# A nanobody against a DUF357 domain-containing protein

The helical site on this DUF357 domain-containing protein posed a mixed chemical problem: a binder had to cover nonpolar side chains while satisfying neighbouring amide, hydroxyl and charged groups. All structures were modelled, and their binding effects were predicted rather than measured.

Target: MNQRERIEKDLTMFEERLEKIDLSRASKIVFIAVAMAKQYHSDAKYYLEKKDYFTAFGCINYAHGLLDAHLKIKNKKEKKKKG

Starting nanobody: EVQLVESGGGLVQPGGSLRLSCAASGRTDEIRNMAWFRQAPGQEREFVAGILLVTELTLYADSVRGRFTNSRDNSKNTLYLQMNSLRAEDTAVYYCAAQRRGGRIDLEDPEAYAYWGQGTLVTVSS

Backbone model:
């Protein structure tokens, strides 16, 4: 998988993860973090089109990191049942 | 690359209102967030209000929350600052600023902003 394809996969994965987040009851901190993540996702798409793969990769991984931190904390509090 | 032009400043009495505009032109696809800063004589620039362009999430300095409102006209690449219930301490030169994509988002740090307007003076005086 070349750099472009890897970034495109990460962009698609972010969109799929975002669709699963319910923001209607999110705290202010979570709402802001998700808004920032969406902005970094947009930046990654911008730099992918410019073929600046280094910057695009950094942006999309940071976007995923913002989601990871908040989703992992939420999952622990909800005592999720995963096999 | 990106040019920002402010307008709408002027003299107003305490309790009055003004609406500032910031028109963005040039390579505006390079920017990801915009903000208003202000500077009174002898003071450092301070953050007033900022907006993320993708989600239009707006953050306000505590000193202006409830009195000032950011909004945007997407068709004209224009950021507005509606200032209501103005006070003498709001007197300052107001600057529009824009942050380039790619780096760390920091809405409140003037050093994070690549593009700046010329400023528009707001004077609140009886």
């Amino acid at each position: 998988m070349n750099q472009r394809e890897r970034i495109e996969k990460d962009l698609t994965m972010f969109e799929e993860r975002l669709e699963k987040i319910d923001l209607s009851r999110a705290s202010k901190i979570v709402f802001i973090a998700v808004a920032m993540a969406k902005q970094y996702h947009s930046d990654a798409k911008y730099y992918l089109e410019k073929k600046d793969y280094f910057t695009a990769f950094g942006c999309i991984n940071y976007a995923h990191g913002l989601l990871d931190a908040h989703l992992k904390i939420k999952n622990k509090k909800e005592k999720k049942k995963k096999g | 690359e990106v040019q920002l032009v402010e307008s709408g400043g002027g003299l107003v009495q305490p309790g009055g209102s003004l609406r500032l505009s910031c028109a963005a032109s040039g390579r505006t696809d390079e920017i990801r967030n915009m903000a208003w800063f202000r500077q009174a004589p002898g003071q450092e620039r301070e953050f007033v209000a900022g907006i993320l362009l993708v989600t239009e999430l707006t953050l306000y300095a505590d000193s202006v929350r409830g009195r000032f409102t950011n909004s945007r006209d997407n068709s004209k690449n224009t950021l507005y600052l509606q200032m209501n219930s103005l006070r003498a301490e709001d007197t300052a030169v107001y600057y529009c600023a824009a942050q380039r994509r790619g780096g760390r988002i920091d809405l409140e740090d003037p050093e994070a902003y690549a593009y700046w307007g010329q400023g528009t003076l707001v004077t609140v005086s009886s």

Numbering is sequential along each chain, and residues are the nanobody's unless assigned to the target. Initially, the CDR2 loop covered target Phe31, Ile32, Ala35 and Met36. CDR1 and CDR3 met the more polar stretch from target Gln39 to Tyr47. Each design was made from, and compared with, the running best.

## CDR2 packing and the CDR3 loop

Changing Leu52 to Tyr reduced predicted binding. Both side chains lay against target Ala35 and Met36, and hydrogen bonds to target Tyr40 and Tyr46 appeared elsewhere. The contacts did not explain the decline, though a bulky phenol may suit this nonpolar spot less well.

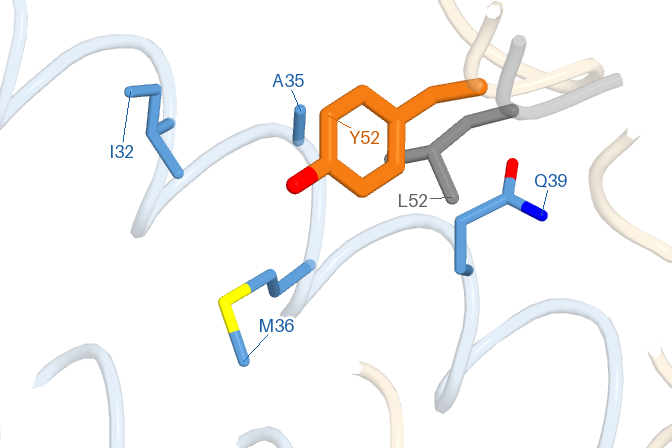
Leu52 to Tyr near target Ala35 and Met36, with the old side chain gray, the new one orange and target residues blue. In every panel, a dashed line is a polar contact in that particular model; the text counts only contacts that most of the models share.

With Asp29 to Thr, Arg104 to Lys and Ile105 to Phe, predicted binding was essentially unchanged. Position 29 largely withdrew from target Tyr46. Phe105 lost packing against target Gln39 but still covered Met36 and Tyr40 and kept its backbone hydrogen bond, suggesting that another hydrophobic residue could serve there.

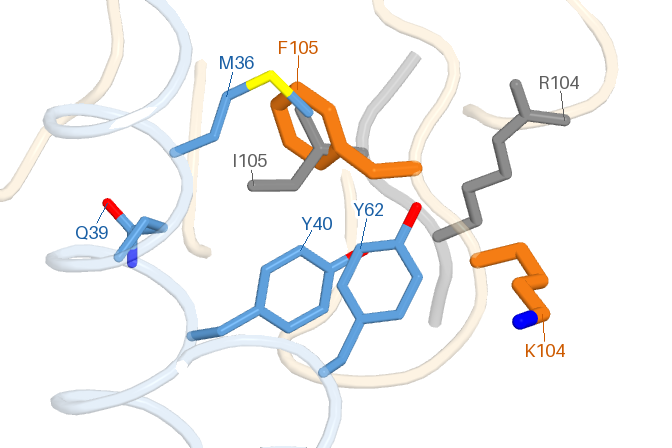
Ile105 to Phe and Arg104 to Lys, with target Met36, Gln39 and Tyr40.

Gln99 to Met ranked about the same. Neither side chain made lasting contact with the target, which probably explained the tolerance.

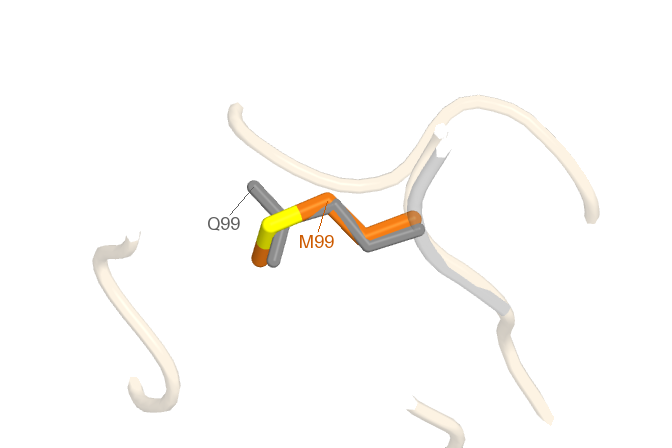
Gln99 to Met, with no target residue near enough to draw.

A design combining Arg32 to Lys, Arg101 to Asn and Arg104 to Tyr ranked far worse. No reliable bound structure emerged. Arg32 and Arg101 had formed salt bridges with target Asp43, and Arg101 had also engaged target Ser42, Tyr46 and Tyr47. Short, neutral asparagine probably could not replace that network, although its effect was not isolated.

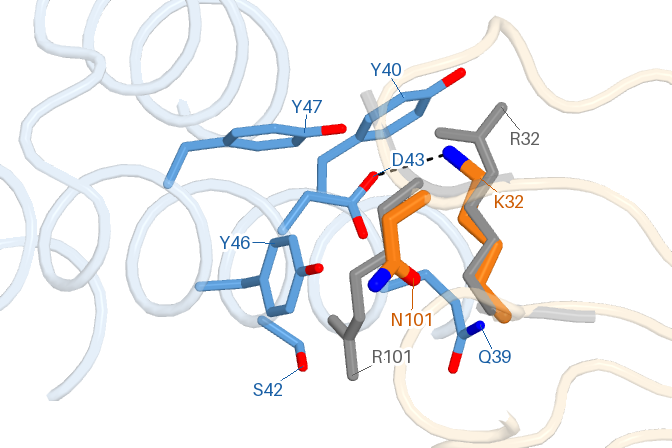
Arg101 to Asn and Arg32 to Lys, with target Ser42, Asp43, Tyr46 and Tyr47.

Together, Val54 to Trp, Leu59 to Met and Gly102 to Val underperformed in silico. Trp54 extended its packing to target Ser42, but Met59 lost contact with target Ile32, and Val102 lacked the backbone hydrogen bond to target Asp43. These losses may have outweighed the added packing.

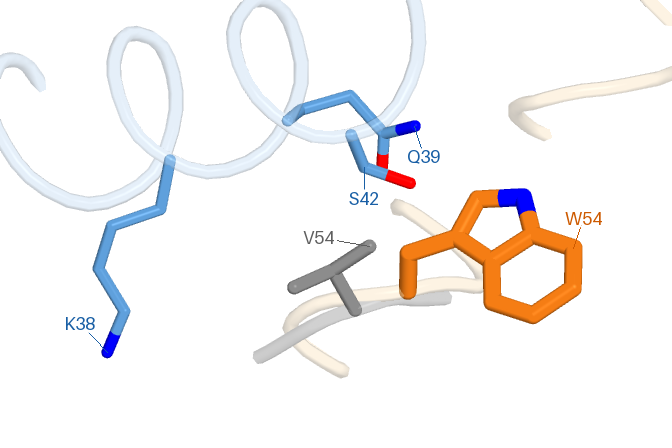
Val54 to Trp beside target Lys38, Gln39 and Ser42.

Predicted binding was sharply reduced by Leu52 to Tyr, Arg104 to Ile and Ile105 to Phe. Tyr52 additionally reached target Ile32, while position 105 lost its backbone hydrogen bond to target Tyr40. Since Phe105 had been tolerated earlier, two new aromatic rings around target Met36 may have been difficult to accommodate together.

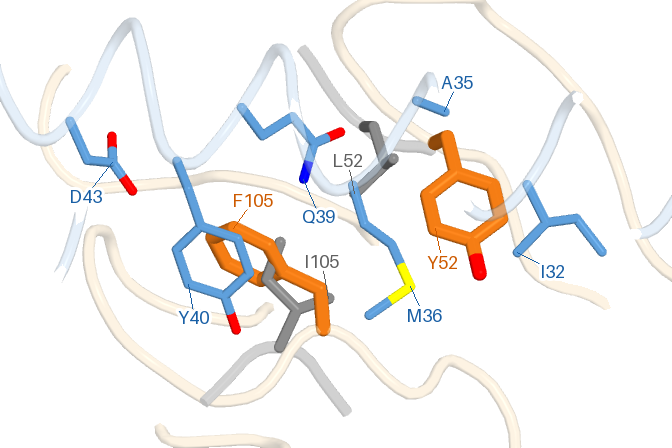
Ile105 to Phe and Leu52 to Tyr, with target Ile32, Met36 and Tyr40.

The design with Arg100 to Lys, Gly102 to Arg and Glu111 to Ser ranked better and became the running best. Lys100 and Ser111 had no persistent target contacts, and Arg102 only grazed target Tyr47, giving up the backbone bond to target Asp43. The contacts left this gain unexplained.

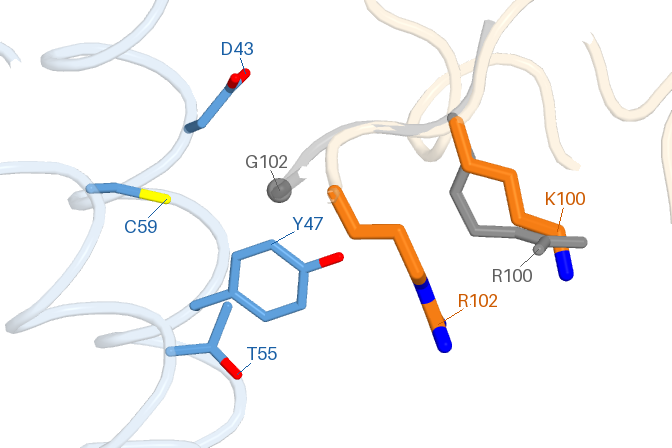
Gly102 to Arg and Arg100 to Lys near target Asp43 and Tyr47.

## The loops around target Gln39 and Tyr40

Val54 to Ala left predicted binding about the same and was not retained. Alanine preserved both the packing and the backbone hydrogen bond to target Gln39, so valine's extra methyl groups appeared dispensable.

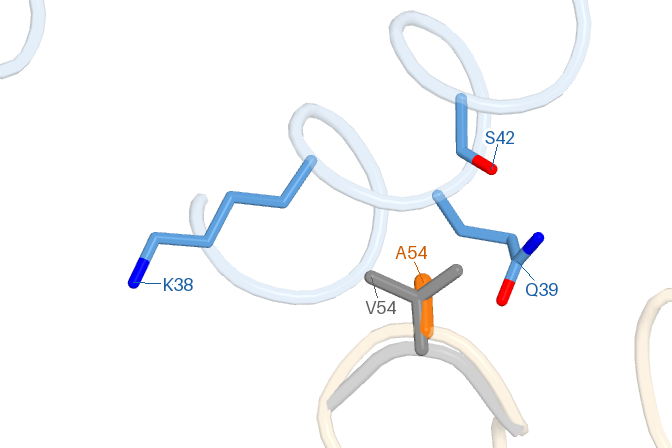
Val54 to Ala beside target Lys38, Gln39 and Ser42.

Arg32 to Gly, Thr55 to Val and Arg102 back to Gly improved predicted binding, and all were carried forward. Position 32 gave up its salt bridge to target Asp43, while Gly102 regained its backbone bond to that residue. Val55 still rested against target Lys38 but left Ala35. Hydrogen bonds also formed from Asp29 to target Tyr46 and from Gly103 to target Tyr40. The glycines may have let the loops settle better, but no single change could be credited.

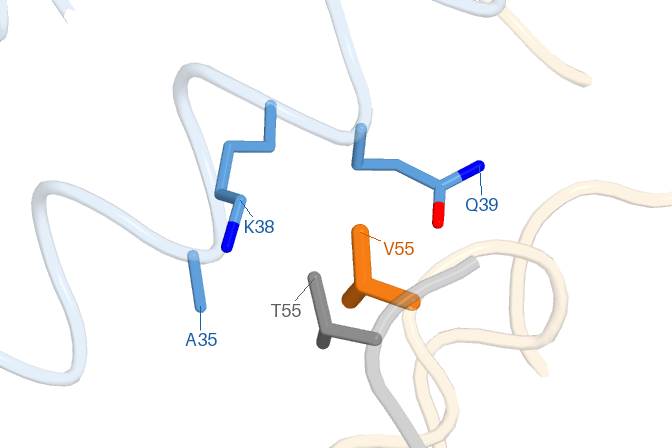
Thr55 to Val with target Ala35, Lys38 and Gln39.

Combining Glu30 to Gly, Leu57 to Gly and Gly103 to Asp was expected to reduce affinity. Contacts at positions 30 and 103 stayed as they were, whereas Gly57 lost leucine's packing against target Phe31, Ile32 and Ala35. Leu52 and Leu59 also lost packing, so uncovering the hydrophobic patch was a likely cost.

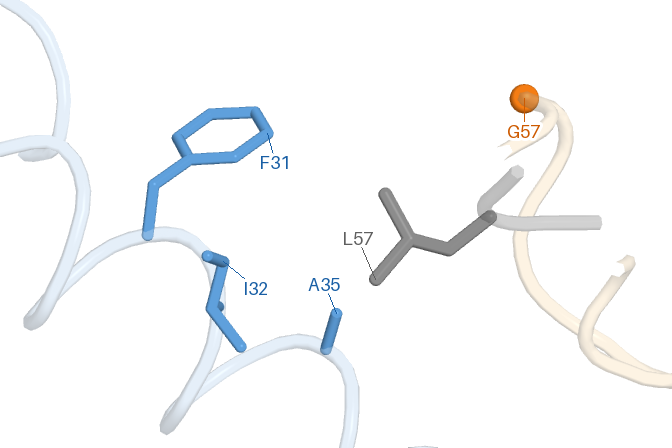
Leu57 to Gly opposite target Phe31, Ile32 and Ala35.

Gly32 to Tyr, Gly103 to Leu and Ile105 to Asp together ranked far worse. The nanobody could not be placed with confidence. Ile105 had covered target Met36, Gln39 and Tyr40, where burying a carboxylate would probably be costly, although bulk replacing either glycine could also have interfered.

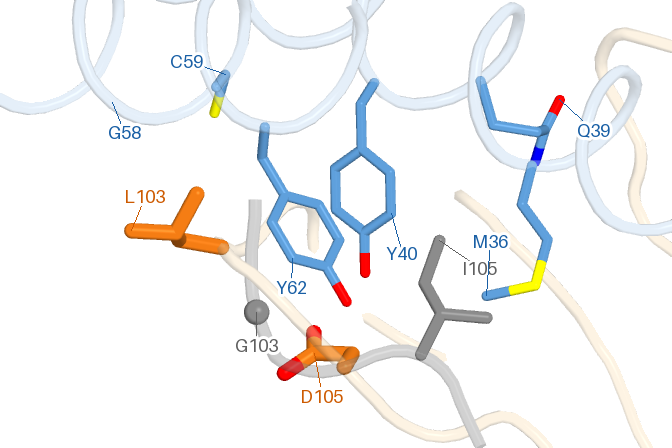
Ile105 to Asp and Gly103 to Leu, with target Met36, Gln39 and Tyr40.

A design carrying Leu53 to Met, Leu59 to Glu and Arg101 to Tyr underperformed heavily in silico. Its bound arrangement was uncertain. Tyrosine, like asparagine earlier, could not supply a salt bridge to target Asp43, and glutamate put charge where leucine had met target Ile32. Either could have contributed.

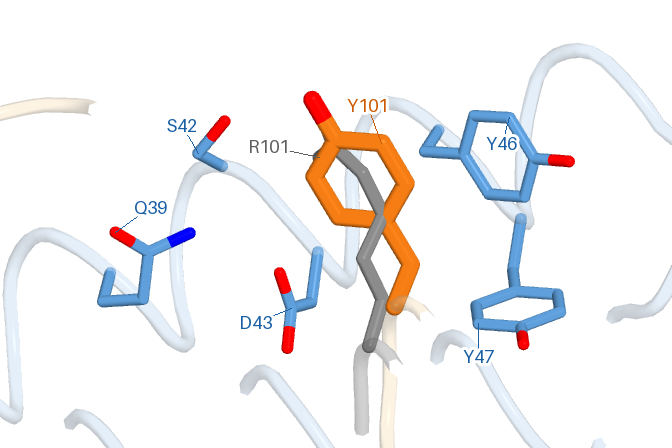
Arg101 to Tyr among target Ser42, Asp43, Tyr46 and Tyr47.

Val54 to Ala, tried on the updated running best, improved predicted binding and was kept. Ala54 retained its contacts with target Gln39, and the backbones of Gly32 and Leu53 now hydrogen-bonded to that residue too, although some packing against target Ser42 and Ile32 was lost. The smaller side chain may have let the loops close around target Gln39. Its earlier neutral result indicated that the benefit depended on the surrounding sequence.

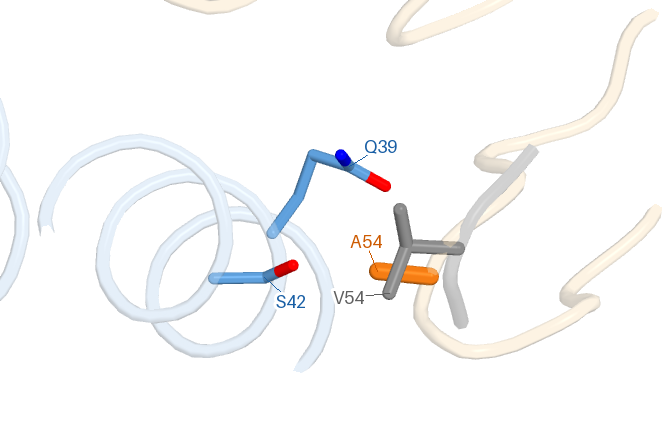
Val54 to Ala beside target Gln39 and Ser42.

Ala54 to Ser, Glu56 to Gly and Gly103 to Ser made little difference to the ranking and were not carried forward. Ser54 added hydrogen bonds to target Gln39 and Ser42, while Gly32 lost its bond to target Gln39. Ser103 kept the backbone bond to target Tyr40. The polar gains and losses may have cancelled.

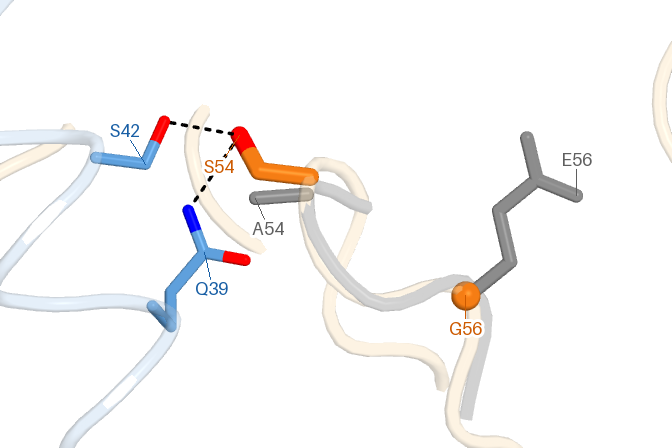
Ala54 to Ser and Glu56 to Gly near target Gln39 and Ser42.

## CDR2 side chains and the CDR3 backbone

Predicted binding fell steeply with Val55 to Tyr, Leu57 to Ser and Arg104 to Ser. Tyr55 lost contact with target Lys38, and Ser57 only brushed target Phe31. The backbone bonds from positions 32, 53 and 54 to target Gln39 also disappeared, suggesting that CDR2 packing supported this polar network.

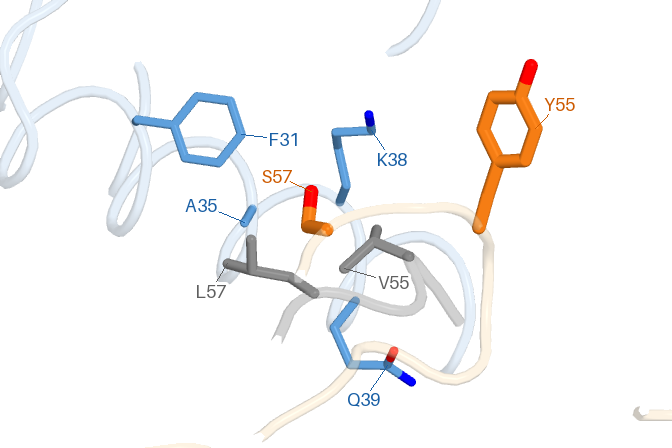
Val55 to Tyr and Leu57 to Ser, with target Phe31, Ala35 and Lys38.

Gly102 to Pro alone ranked far worse. Modelling gave no dependable complex. Proline lacks the backbone NH available for bonding to target Asp43, but Arg102 had lost that bond in a design that ranked better. Proline's rigid ring therefore probably disturbed the loop's shape as well.

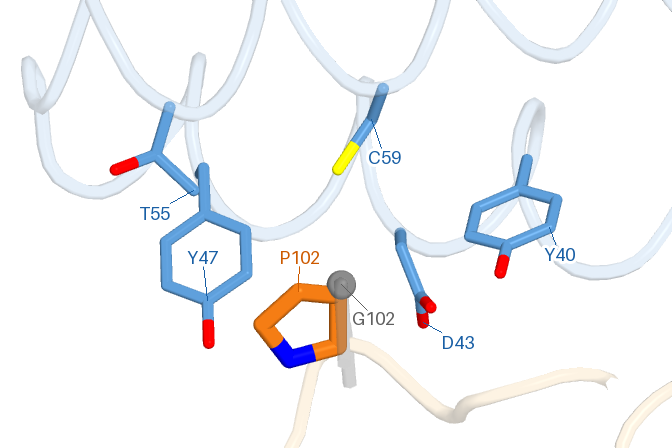
Gly102 to Pro near target Tyr40, Asp43 and Tyr47.

Leu53 to Ser was expected to reduce affinity. Serine kept the backbone bond to target Gln39, but Gly32 lost its own. The leucine side chain may have helped to position the neighbouring loops.

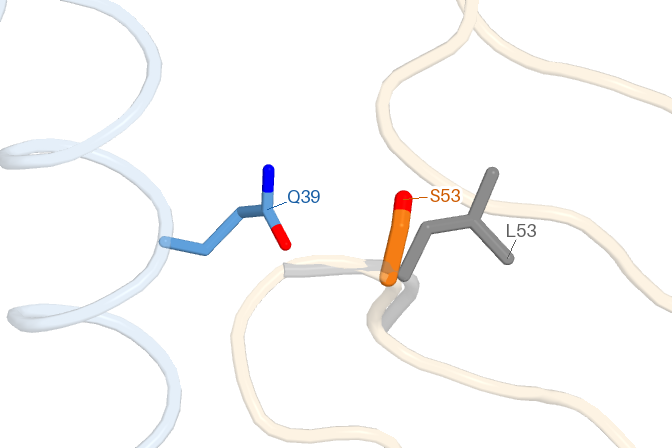
Leu53 to Ser beside target Gln39.

Changing Leu53 to Val also underperformed in silico. Positions 53 and 32 lost their backbone bonds to target Gln39, and Leu52 lifted away from target Ala35 and Met36. Taken with serine, this suggested that leucine's length and shape mattered beyond hydrophobicity alone.

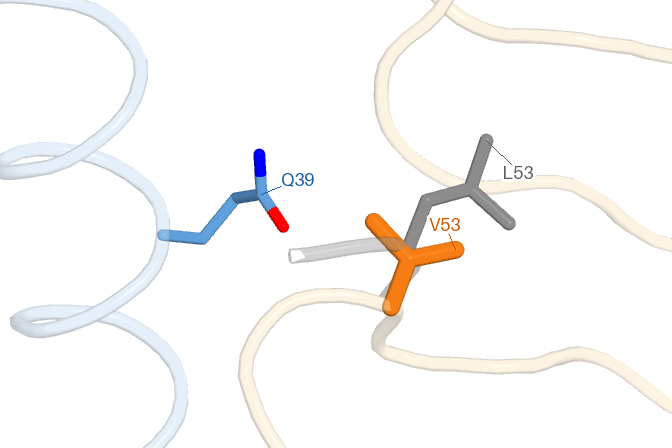
Leu53 to Val beside target Gln39.

## The whole interface

The overall best design carried Arg32 to Gly, Val54 to Ala, Thr55 to Val, Arg100 to Lys and Glu111 to Ser. It ranked far better than the starting nanobody, and its interface was predicted with confidence.

Final nanobody: EVQLVESGGGLVQPGGSLRLSCAASGRTDEIGNMAWFRQAPGQEREFVAGILLAVELTLYADSVRGRFTNSRDNSKNTLYLQMNSLRAEDTAVYYCAAQKRGGRIDLEDPSAYAYWGQGTLVTVSS

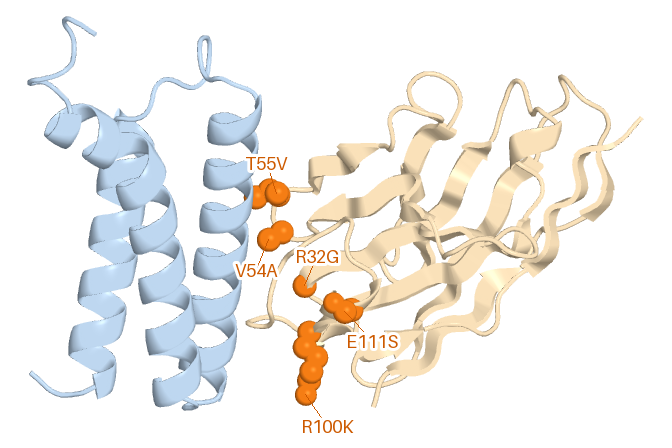
The final complex, with the target pale blue, the nanobody pale orange and side chains differing from the start as orange spheres.

In CDR3, the predictions favored arginine at 101, pairing with target Asp43 and lying against target Tyr46 and Tyr47. They also favored a hydrophobic residue at 105 over target Met36 and Tyr40, with Gly102 and Gly103 supplying backbone bonds. In CDR2, they favored leucines at 52 and 57 over the nonpolar patch, with compact Val55 against target Lys38. Target Gln39 was best served by backbone hydrogen bonds, with small residues at 32 and 54 and leucine at 53.

The predictions argued against proline at 102, tyrosine at 52, and serine or valine at 53. Less directly, designs with several changes argued against removing the charge at 101, adding charge at 105, or shrinking the hydrophobic side chain at 57.